# Reading the interface of a minibinder for a DUF6314 protein

The starting design is a 93-residue minibinder that lays its first strand along a strand of its target, a DUF6314 domain-containing protein from Oceanospirillales. Every structure and binding outcome here is computed; none has been measured.

Target sequence: MYAMKASAVSLYFLGDWKANRVISGFGEITGQATFQVNDQHDDYLDFQEAMVLPSAQNKEQKPNAFRTYEYRMTSEGFDIYFSDGATKGDLFLSFAFTQASILTSHHLCIKDHYDATFAFLSDDEFELSFSVVGPKKDYSIRTRFTRI

Starting design: MALRPVFVLKLKKIDPVPIRIFPGQTIKVSDVEIDDDDNEVSFTFEVTDNGETTEHDITIKKGEKVKIDVNDDGDYFIVYVDEDDNLHIEPGQ

Backbone model:
Amino acid sequence: MYAMKASAVSLYFLGDWKANRVISGFGEITGQATFQVNDQHDDYLDFQEAMVLPSAQNKEQKPNAFRTYEYRMTSEGFDIYFSDGATKGDLFLSFAFTQASILTSHHLCIKDHYDATFAFLSDDEFELSFSVVGPKKDYSIRTRFTRI
Amino acid sequence: MALRPVFVLKLKKIDPVPIRIFPGQTIKVSDVEIDDDDNEVSFTFEVTDNGETTEHDITIKKGEKVKIDVNDDGDYFIVYVDEDDNLHIEPGQ
């Protein structure tokens, strides 16, 4: 069990991470992610991921799937905001540090329910998982991030 | 759309075969024509969503964004071609 404090979480995230993702009904993909301090706000971290989806089109196994988020440190935890796409600037998830080893949050996107869990596993490893349920969606995503 | 990434394809290297992009979704891009003189790109964009396929003939200028509806539940893609002839496929709902 690994407990994270608000005063330490920004430094914990900073830097480069290997990402290993399992998507139910699809498969496993890998990639890299980074956290960088936001140029405008010291409390914000820019999260960027570059993942490799295998296909006949990607014979060189180069990153071809990209997403960004903005992590905003708060007094009690951190919030994740969309930083690309049509919902840029909207709140995605809020996590508050507790005595529990796993943090949870929920997001409603129209009719799709995203139930998230966030776990700090060690100094060098954390996991973010989702259960996504909607009229035409029923899948899970688990991503293990390991410090590079 | 909250977790679906922007998917990027190089149009000059594309094979017209289905690509799985997410659970229950595939795309196929074919009949690509790039007109550098008119700054115009044409292609056929086919999406299969949980077994239902729609086909779209697209002609756009580079940088122009086009919305492609996927289903009656409000899922869509925004597509555009950048200056390096990469097709960007941004999911939405």
């Amino acid at each position: 069990m690994y407990a994270m404090k608000a005063s330490a979480v920004s430094l914990y995230f900073l830097g480069d991470w290997k990402a290993n993702r399992v998507i139910s009904g699809f498969g496993e993909i890998t990639g890299q992610a980074t956290f960088q301090v936001n140029d405008q706000h010291d409390d914000y971290l820019d999260f960027q991921e570059a993942m490799v989806l295998p296909s006949a089109q990607n014979k060189e196994q180069k990153p071809n799937a990209f997403r960004t988020y903005e992590y905003r440190m708060t007094s009690e935890g951190f919030d994740i905001y969309f930083s690309d796409g049509a919902t840029k600037g909207d709140l995605f998830l809020s996590f508050a540090f507790t005595q529990a080893s796993i943090l949870t949050s929920h997001h409603l996107c129209i009719k799709d329910h995203y139930d998230a869990t966030f776990a700090f596993l060690s100094d060098d490893e954390f996991e973010l998982s989702f259960s996504v349920v909607g009229p035409k969606k029923d899948y899970s995503i688990r991503t293990r991030f390991t410090r590079i | 759309m909250a977790l679906r990434p922007v998917f990027v394809l190089k149009l000059k290297k594309i094979d017209p075969v289905p690509i799985r992009i997410f659970p229950g979704q595939t795309i196929k891009v074919s009949d690509v024509e790039i007109d550098d003189d008119d700054n115009e790109v044409s292609f056929t964009f086919e999406v299969t969503d949980n077994g239902e396929t729609t086909e779209h003939d697209i002609t756009i200028k580079k940088g122009e964004k086009v919305k492609i509806d996927v289903n009656d539940d409000g899922d869509y893609f925004i597509v555009y071609v950048d200056e390096d002839d990469n097709l960007h496929i941004e999911p939405g709902q």

Binder Val6 and Val8 pair with target Phe66 and Asn64 through backbone hydrogen bonds. Binder Ala2 and Leu3 settle into a largely aromatic target patch made of Phe82, Phe92, Tyr114, Phe130 and Ile141. The binder loop around positions 19–23 reaches target Gln57, Phe26 and Tyr139, while binder Asp73 and Asp75 form salt bridges with target Lys136 and Lys137.

## The flanks of the interface

Trial 1. What do Phe7Tyr, Ile19Glu, Phe22Asn and Glu90Lys do together? Binder Phe7 rests on target Leu53, Ile19 on Gln57 and Phe22 on Tyr139, while Glu90 grazes Gly85.

Prediction: Predicted affinity decreases sharply, and the binder cannot be placed reliably. Making three nonpolar contact residues more polar probably weakens their packing, though no single mutation can be blamed. The start remains the working design.

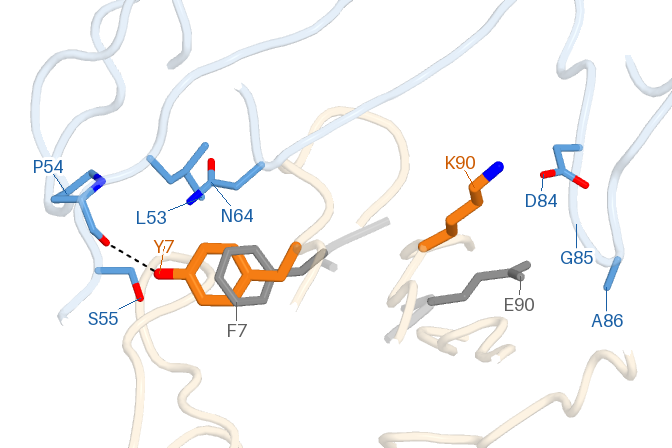
Phe7Tyr and Glu90Lys, with old side chains in gray, new ones in orange and target residues, including Leu53, Asn64 and Gly85, in blue. Only one of the repeated predictions is pictured each time, with dashes for its possible hydrogen bonds; the text follows the consensus of the predictions, so the two can differ.

Trial 2. How does the design respond to Lys13Leu and Gln93Asp? Binder Lys13 skims target Gln57 and Glu60, and binder Gln93 lies against target Ile110.

Prediction: The pair decreases predicted affinity and is dropped. Leu13 finds no lasting contact, Asp93 only brushes target Cys109 and Ile110, and binder Ala2 loses its backbone hydrogen bond to target Tyr114. Aspartate may be too short to replace glutamine here.

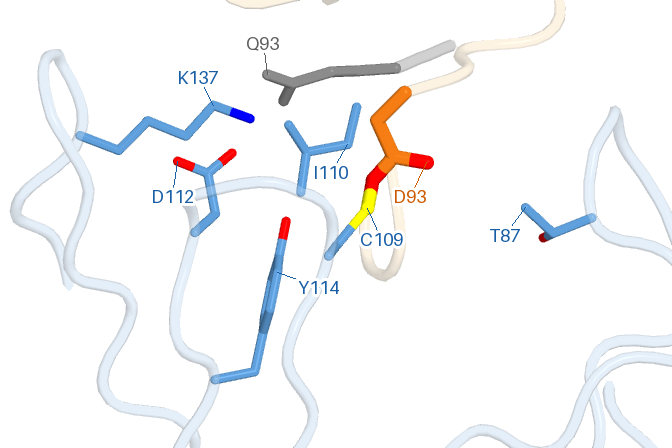
Gln93Asp with target Cys109, Ile110 and Asp112.

## The first strand and the neighboring loop

Trial 3. What follows from Pro5Leu and Arg20Pro? Binder Pro5 sits on target Ala65 and Phe66. Binder Arg20 leans on target Phe26 and hydrogen-bonds to the backbone of Gly25 and Phe26.

Prediction: Predicted affinity increases, and both mutations enter the working design. Leu5 keeps the old contacts and adds target Glu49 and Met51, whereas Pro20 gives up the hydrogen bonds and only grazes target Phe26 and Leu53. Leucine, which reaches farther and suits a strand better than proline, is the likelier contributor, but its effect is not isolated.

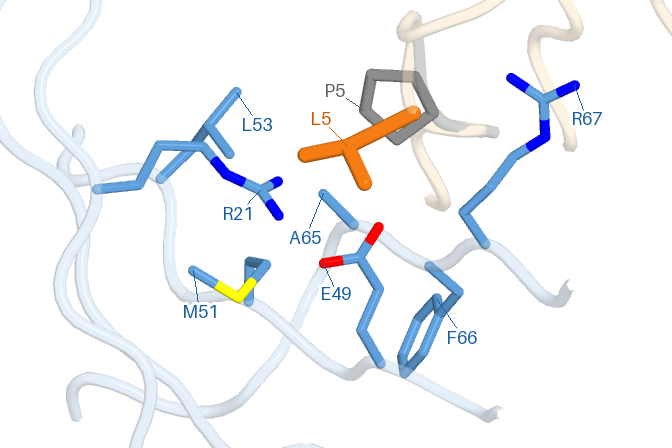
Pro5Leu with target Glu49, Met51, Ala65 and Phe66.

Trial 4. What happens with Ile21Asp and Thr53Val? Binder Ile21 lightly touches target Phe26 and Leu53, while binder Thr53 has no regular target partner.

Prediction: There is a decrease in predicted affinity, so neither is kept. Asp21 gains a backbone hydrogen bond to target Tyr139, and Val53 stays unengaged. However, binder Met1 and Ala2 lose backbone hydrogen bonds to target Arg67, and binder Leu3 leaves target Ile141. Those losses may outweigh the gain.

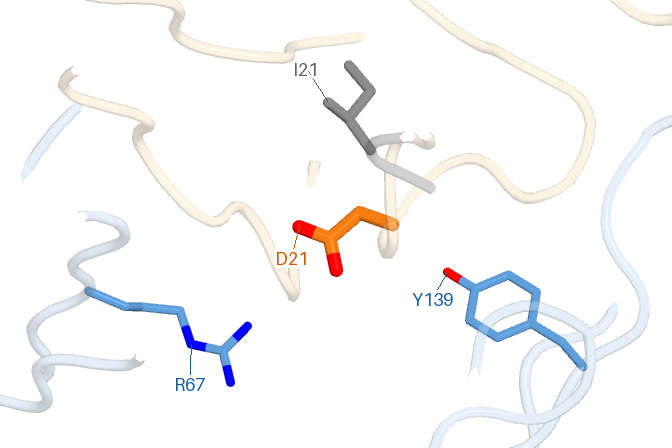
Ile21Asp with target Arg67 and Tyr139, the old binder laid onto the new pose.

Trial 5. Where do Leu5Ile, Val8Gly, Asp15Asn and Ile19Asp lead? Binder Leu5 spans target Glu49, Met51, Ala65 and Phe66, and Val8 meets target Asn64 and Phe66. Binder Asp15 and Ile19 both contact target Gln57.

Prediction: Predicted affinity decreases greatly, no dependable pose emerges, and the set is discarded. Glycine may loosen the paired strand, and aspartate puts charge at a nonpolar position, but without a pose these remain guesses.

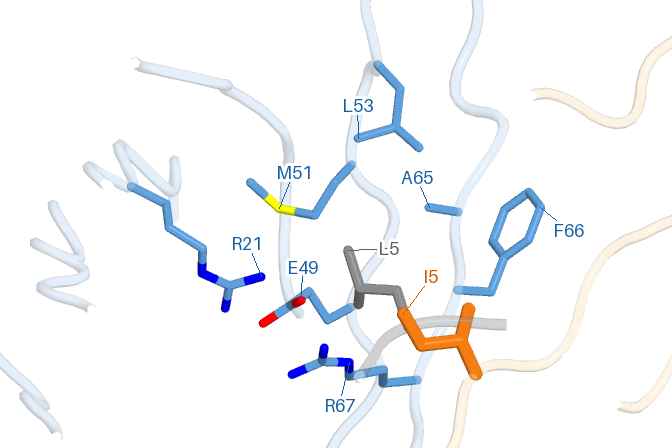
Leu5Ile with target Glu49, Met51, Ala65 and Phe66.

Trial 6. What is the effect of Leu5Pro, Ile21Leu, Phe45Tyr and Thr53Val? Binder Leu5 covers the target surface around Met51 and Ala65, and Ile21 skims target Phe26 and Leu53. The other two make no consistent target contact.

Prediction: A large decrease in predicted affinity leaves the working design as it is. Pro5 retains only target Ala65, and none of the other new residues engages the target. This fits a preference for leucine at position 5, although the accompanying mutations could also matter.

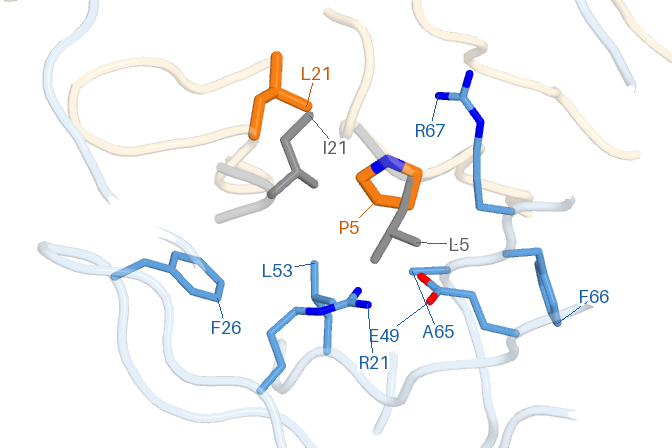
Leu5Pro and Ile21Leu with target Phe26, Leu53, Ala65 and Phe66.

Trial 7. How do Leu3Gly, Leu5Phe, Asp15Glu and Ile19Val fare? Binder Leu3 nestles among target Phe92, Tyr114, Phe130 and Ile141. Binder Leu5 covers the target's Met51 and Ala65 surface, and Asp15 and Ile19 meet target Gln57.

Prediction: Together they decrease predicted affinity steeply, and none is retained. Gly3 keeps just a faint contact with target Ile141. Phe5 reaches target Ile29, Met51, Leu53 and Ala65, Glu15 adds a salt bridge to target Lys59, and Val19 stays on Gln57. Removing leucine from the aromatic patch plausibly costs more than these contacts repay.

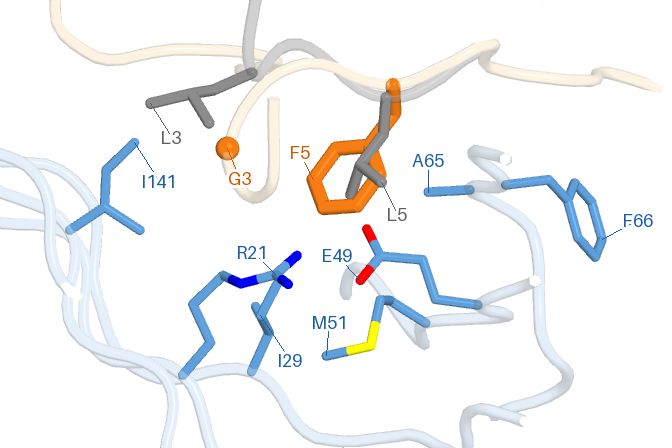
Leu5Phe and Leu3Gly with target Ile29, Met51, Ala65 and Ile141.

Trial 8. What comes of Ala2Gly with Thr53Val? Binder Ala2 fits against target Phe82, Phe92 and Tyr114, and its backbone hydrogen-bonds to target Arg67 and Tyr69. Binder Thr53 is unengaged.

Prediction: Predicted affinity decreases, and the pair is set aside. Gly2 keeps only the bond to Tyr69, and Val53 adds no contact. Losing alanine's methyl group probably hurts in this pose, though an indirect effect of Val53 cannot be excluded.

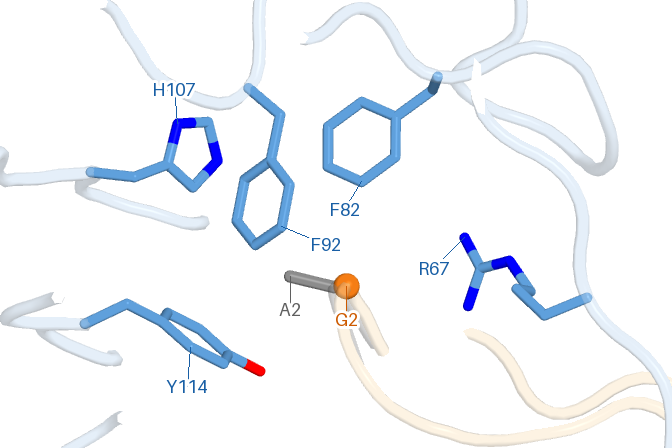
Ala2Gly with target Arg67, Phe82, Phe92 and Tyr114.

Trial 9. What about Ile19Leu with Ile21Asp? Binder Ile19 rests on target Gln57, and Ile21 brushes target Phe26 and Leu53.

Prediction: This pair decreases predicted affinity and is not carried forward. Leu19 only grazes target Phe26, while Asp21 again makes a backbone hydrogen bond to target Tyr139. Binder Asp15 loses target Gln57 and binder Phe22 loses Tyr139, suggesting an unfavorable trade of loop contacts.

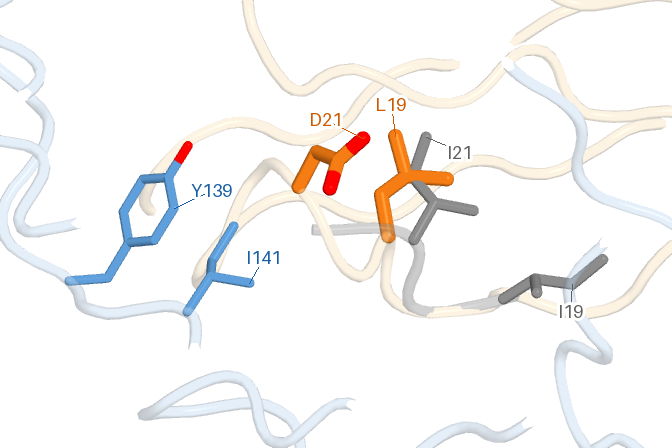
Ile21Asp and Ile19Leu with target Tyr139 and Ile141, the old binder laid onto the new pose.

Trial 10. What results from Ala2Gly, Ile21Asp, Ser30Thr and Pro91Ala? Binder Ala2 occupies the aromatic patch, and Ile21 skims target Phe26 and Leu53. Binder Ser30 and Pro91 have no lasting target contact.

Prediction: Predicted affinity increases, and all four join the working design. The binder shifts, and Asp21 forms a salt bridge with target Arg67 alongside its backbone bond to Tyr139. Gly2 touches the patch only lightly, but binder Met1 gains target Phe82 and His107. Thr30 and Ala91 remain unengaged. Since Gly2 and Asp21 each appeared in earlier losing variants, their value probably depends on the combination and the shifted pose.

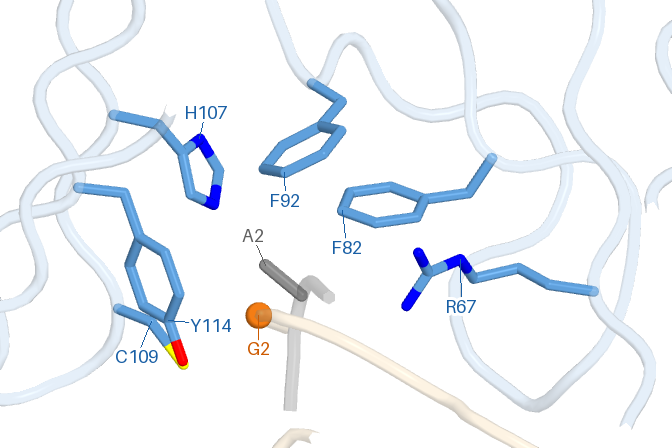
Ala2Gly with target Phe82, His107, Cys109 and Tyr114.

## The loops and the C-terminal strand

Trial 11. What do Leu11Gly and Lys12Gly change? Binder Leu11 has no regular target partner, and Lys12 lies against target Gln57.

Prediction: Predicted affinity holds about level, and the working design stays. Neither glycine engages the target. The pose moves, with binder Met1 trading target Thr87 and His107 for Phe92 and Tyr114. These two loop side chains seem dispensable.

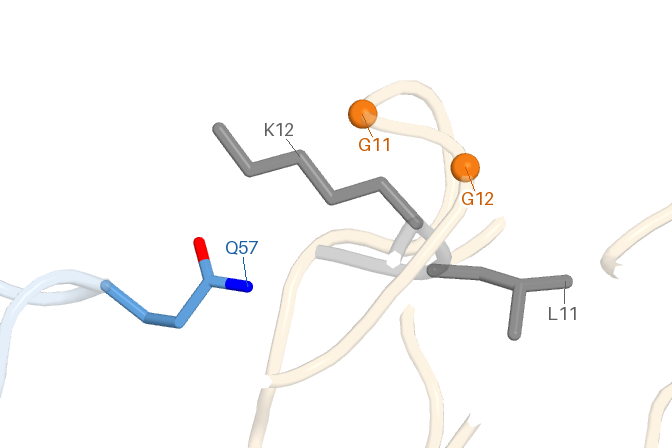
Lys12Gly and Leu11Gly with target Gln57.

Trial 12. How do Ile19Lys and Asp73Pro play out? Binder Ile19 now grazes target Phe26, and Asp73 sits near the like charge of target Asp112.

Prediction: Predicted affinity decreases sharply, with no trustworthy placement of the binder, and both are dropped. Proline may distort its loop, or charge at position 19 may be poorly tolerated. The old contacts alone do not explain so large a loss.

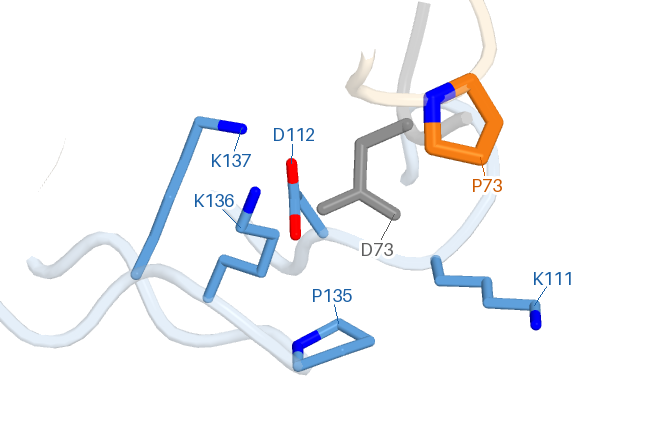
Asp73Pro with target Asp112, Lys136 and Lys137, the variant laid onto the earlier design's pose.

Trial 13. What happens with Val17Met and Asp21Ala? Binder Val17 brushes target Leu53, while Asp21 bonds with target Arg67 and Tyr139.

Prediction: The result is a large decrease in predicted affinity, and neither is kept. Met17 and Ala21 make no lasting target contact. Losing the salt bridge and backbone bond is the likeliest cause, though Met17 may share responsibility.

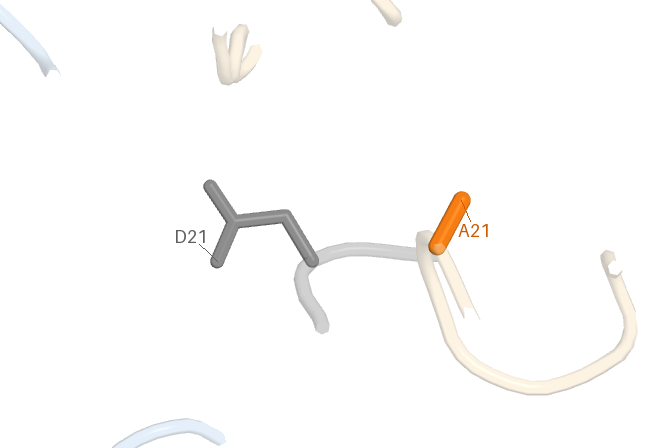
Asp21Ala, the old binder laid onto the new pose, with no target residue close enough to draw.

Trial 14. Where do Lys12Gly and Ala91Pro take the design? Binder Lys12 touches target Gln57, and binder Ala91 has no target partner.

Prediction: Predicted affinity decreases, so the working design is unchanged. Neither new residue engages the target, and binder Leu9 and Lys10 also lose Gln57. Because Lys12Gly is tolerated in trial 11, suspicion falls on proline, perhaps acting through the shape of the binder's last strand.

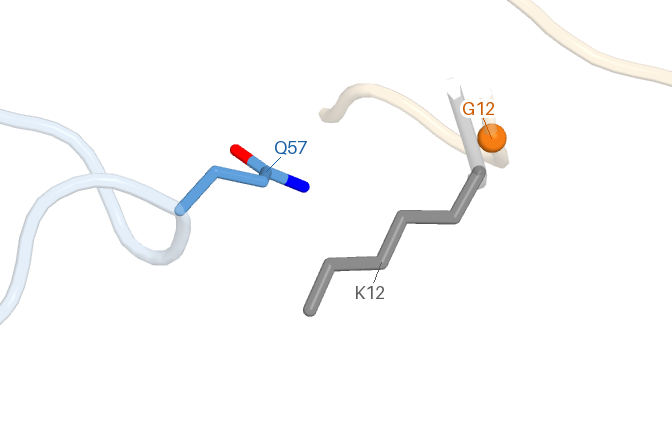
Lys12Gly with target Gln57.

Trial 15. What is the effect of Phe22Tyr and Gln93Glu? Binder Phe22 now rests on target Lys137. Binder Gln93 touches target Cys109 and hydrogen-bonds to Asp112 and Tyr114.

Prediction: Predicted affinity is essentially unchanged, and the pair is not adopted. Tyr22 keeps the Lys137 contact. Glu93 gains a salt bridge to Lys137 but brings negative charge near Asp112, so attraction and repulsion may cancel.

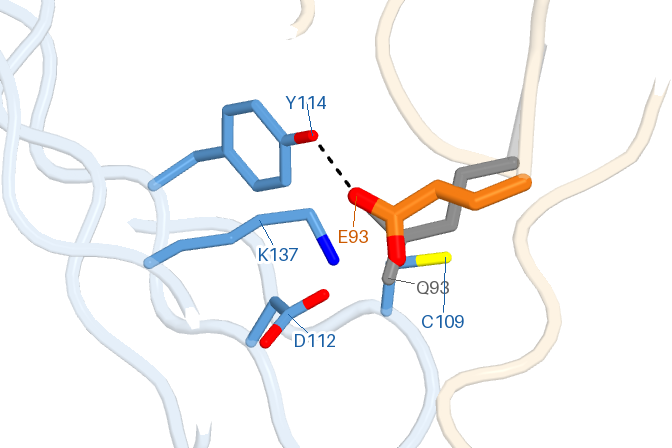
Gln93Glu with target Cys109, Asp112, Tyr114 and Lys137.

## The whole interface

The best design is the one from trial 10, carrying Ala2Gly, Pro5Leu, Arg20Pro, Ile21Asp, Ser30Thr and Pro91Ala. Its predicted affinity is far above that of the start, and its interface is modelled with confidence.

Final design: MGLRLVFVLKLKKIDPVPIPDFPGQTIKVTDVEIDDDDNEVSFTFEVTDNGETTEHDITIKKGEKVKIDVNDDGDYFIVYVDEDDNLHIEAGQ

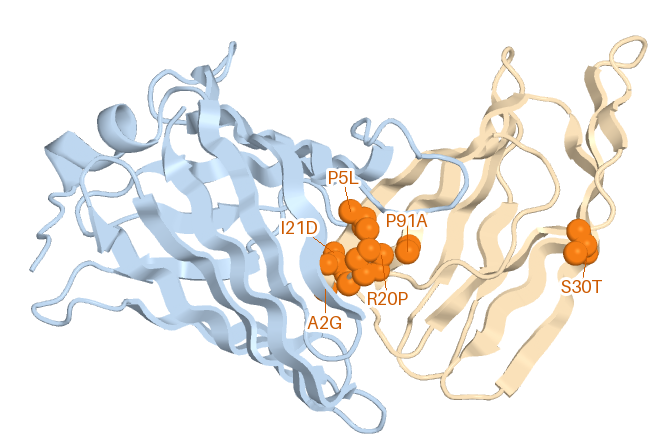
The final complex, with the target in pale blue, the binder in pale orange and side chains that differ from the start as orange spheres.

The predictions favor a binder whose first strand pairs with target Asn64 and Phe66, here through Val8 and Val6. That strand offers nonpolar side chains: Met1 and Leu3 for the aromatic patch, and Leu5 and Phe7 for the surface around target Ala65 and Leu53. In the final pose, they also favor aspartate at binder position 21, facing target Arg67, with prolines at 18, 20 and 23 covering target Phe26 and Tyr139. Binder Arg4 forms a salt bridge with target Asp84, while binder Asp49 and Asp75 meet target Lys136 and Lys137.

The predictions disfavor variants with glycine at binder position 3 or 8, proline at 5, 73 or 91, or a charged residue at 19. Each of these was judged alongside other mutations, so they are best treated as cautions that depend on the surrounding sequence and pose.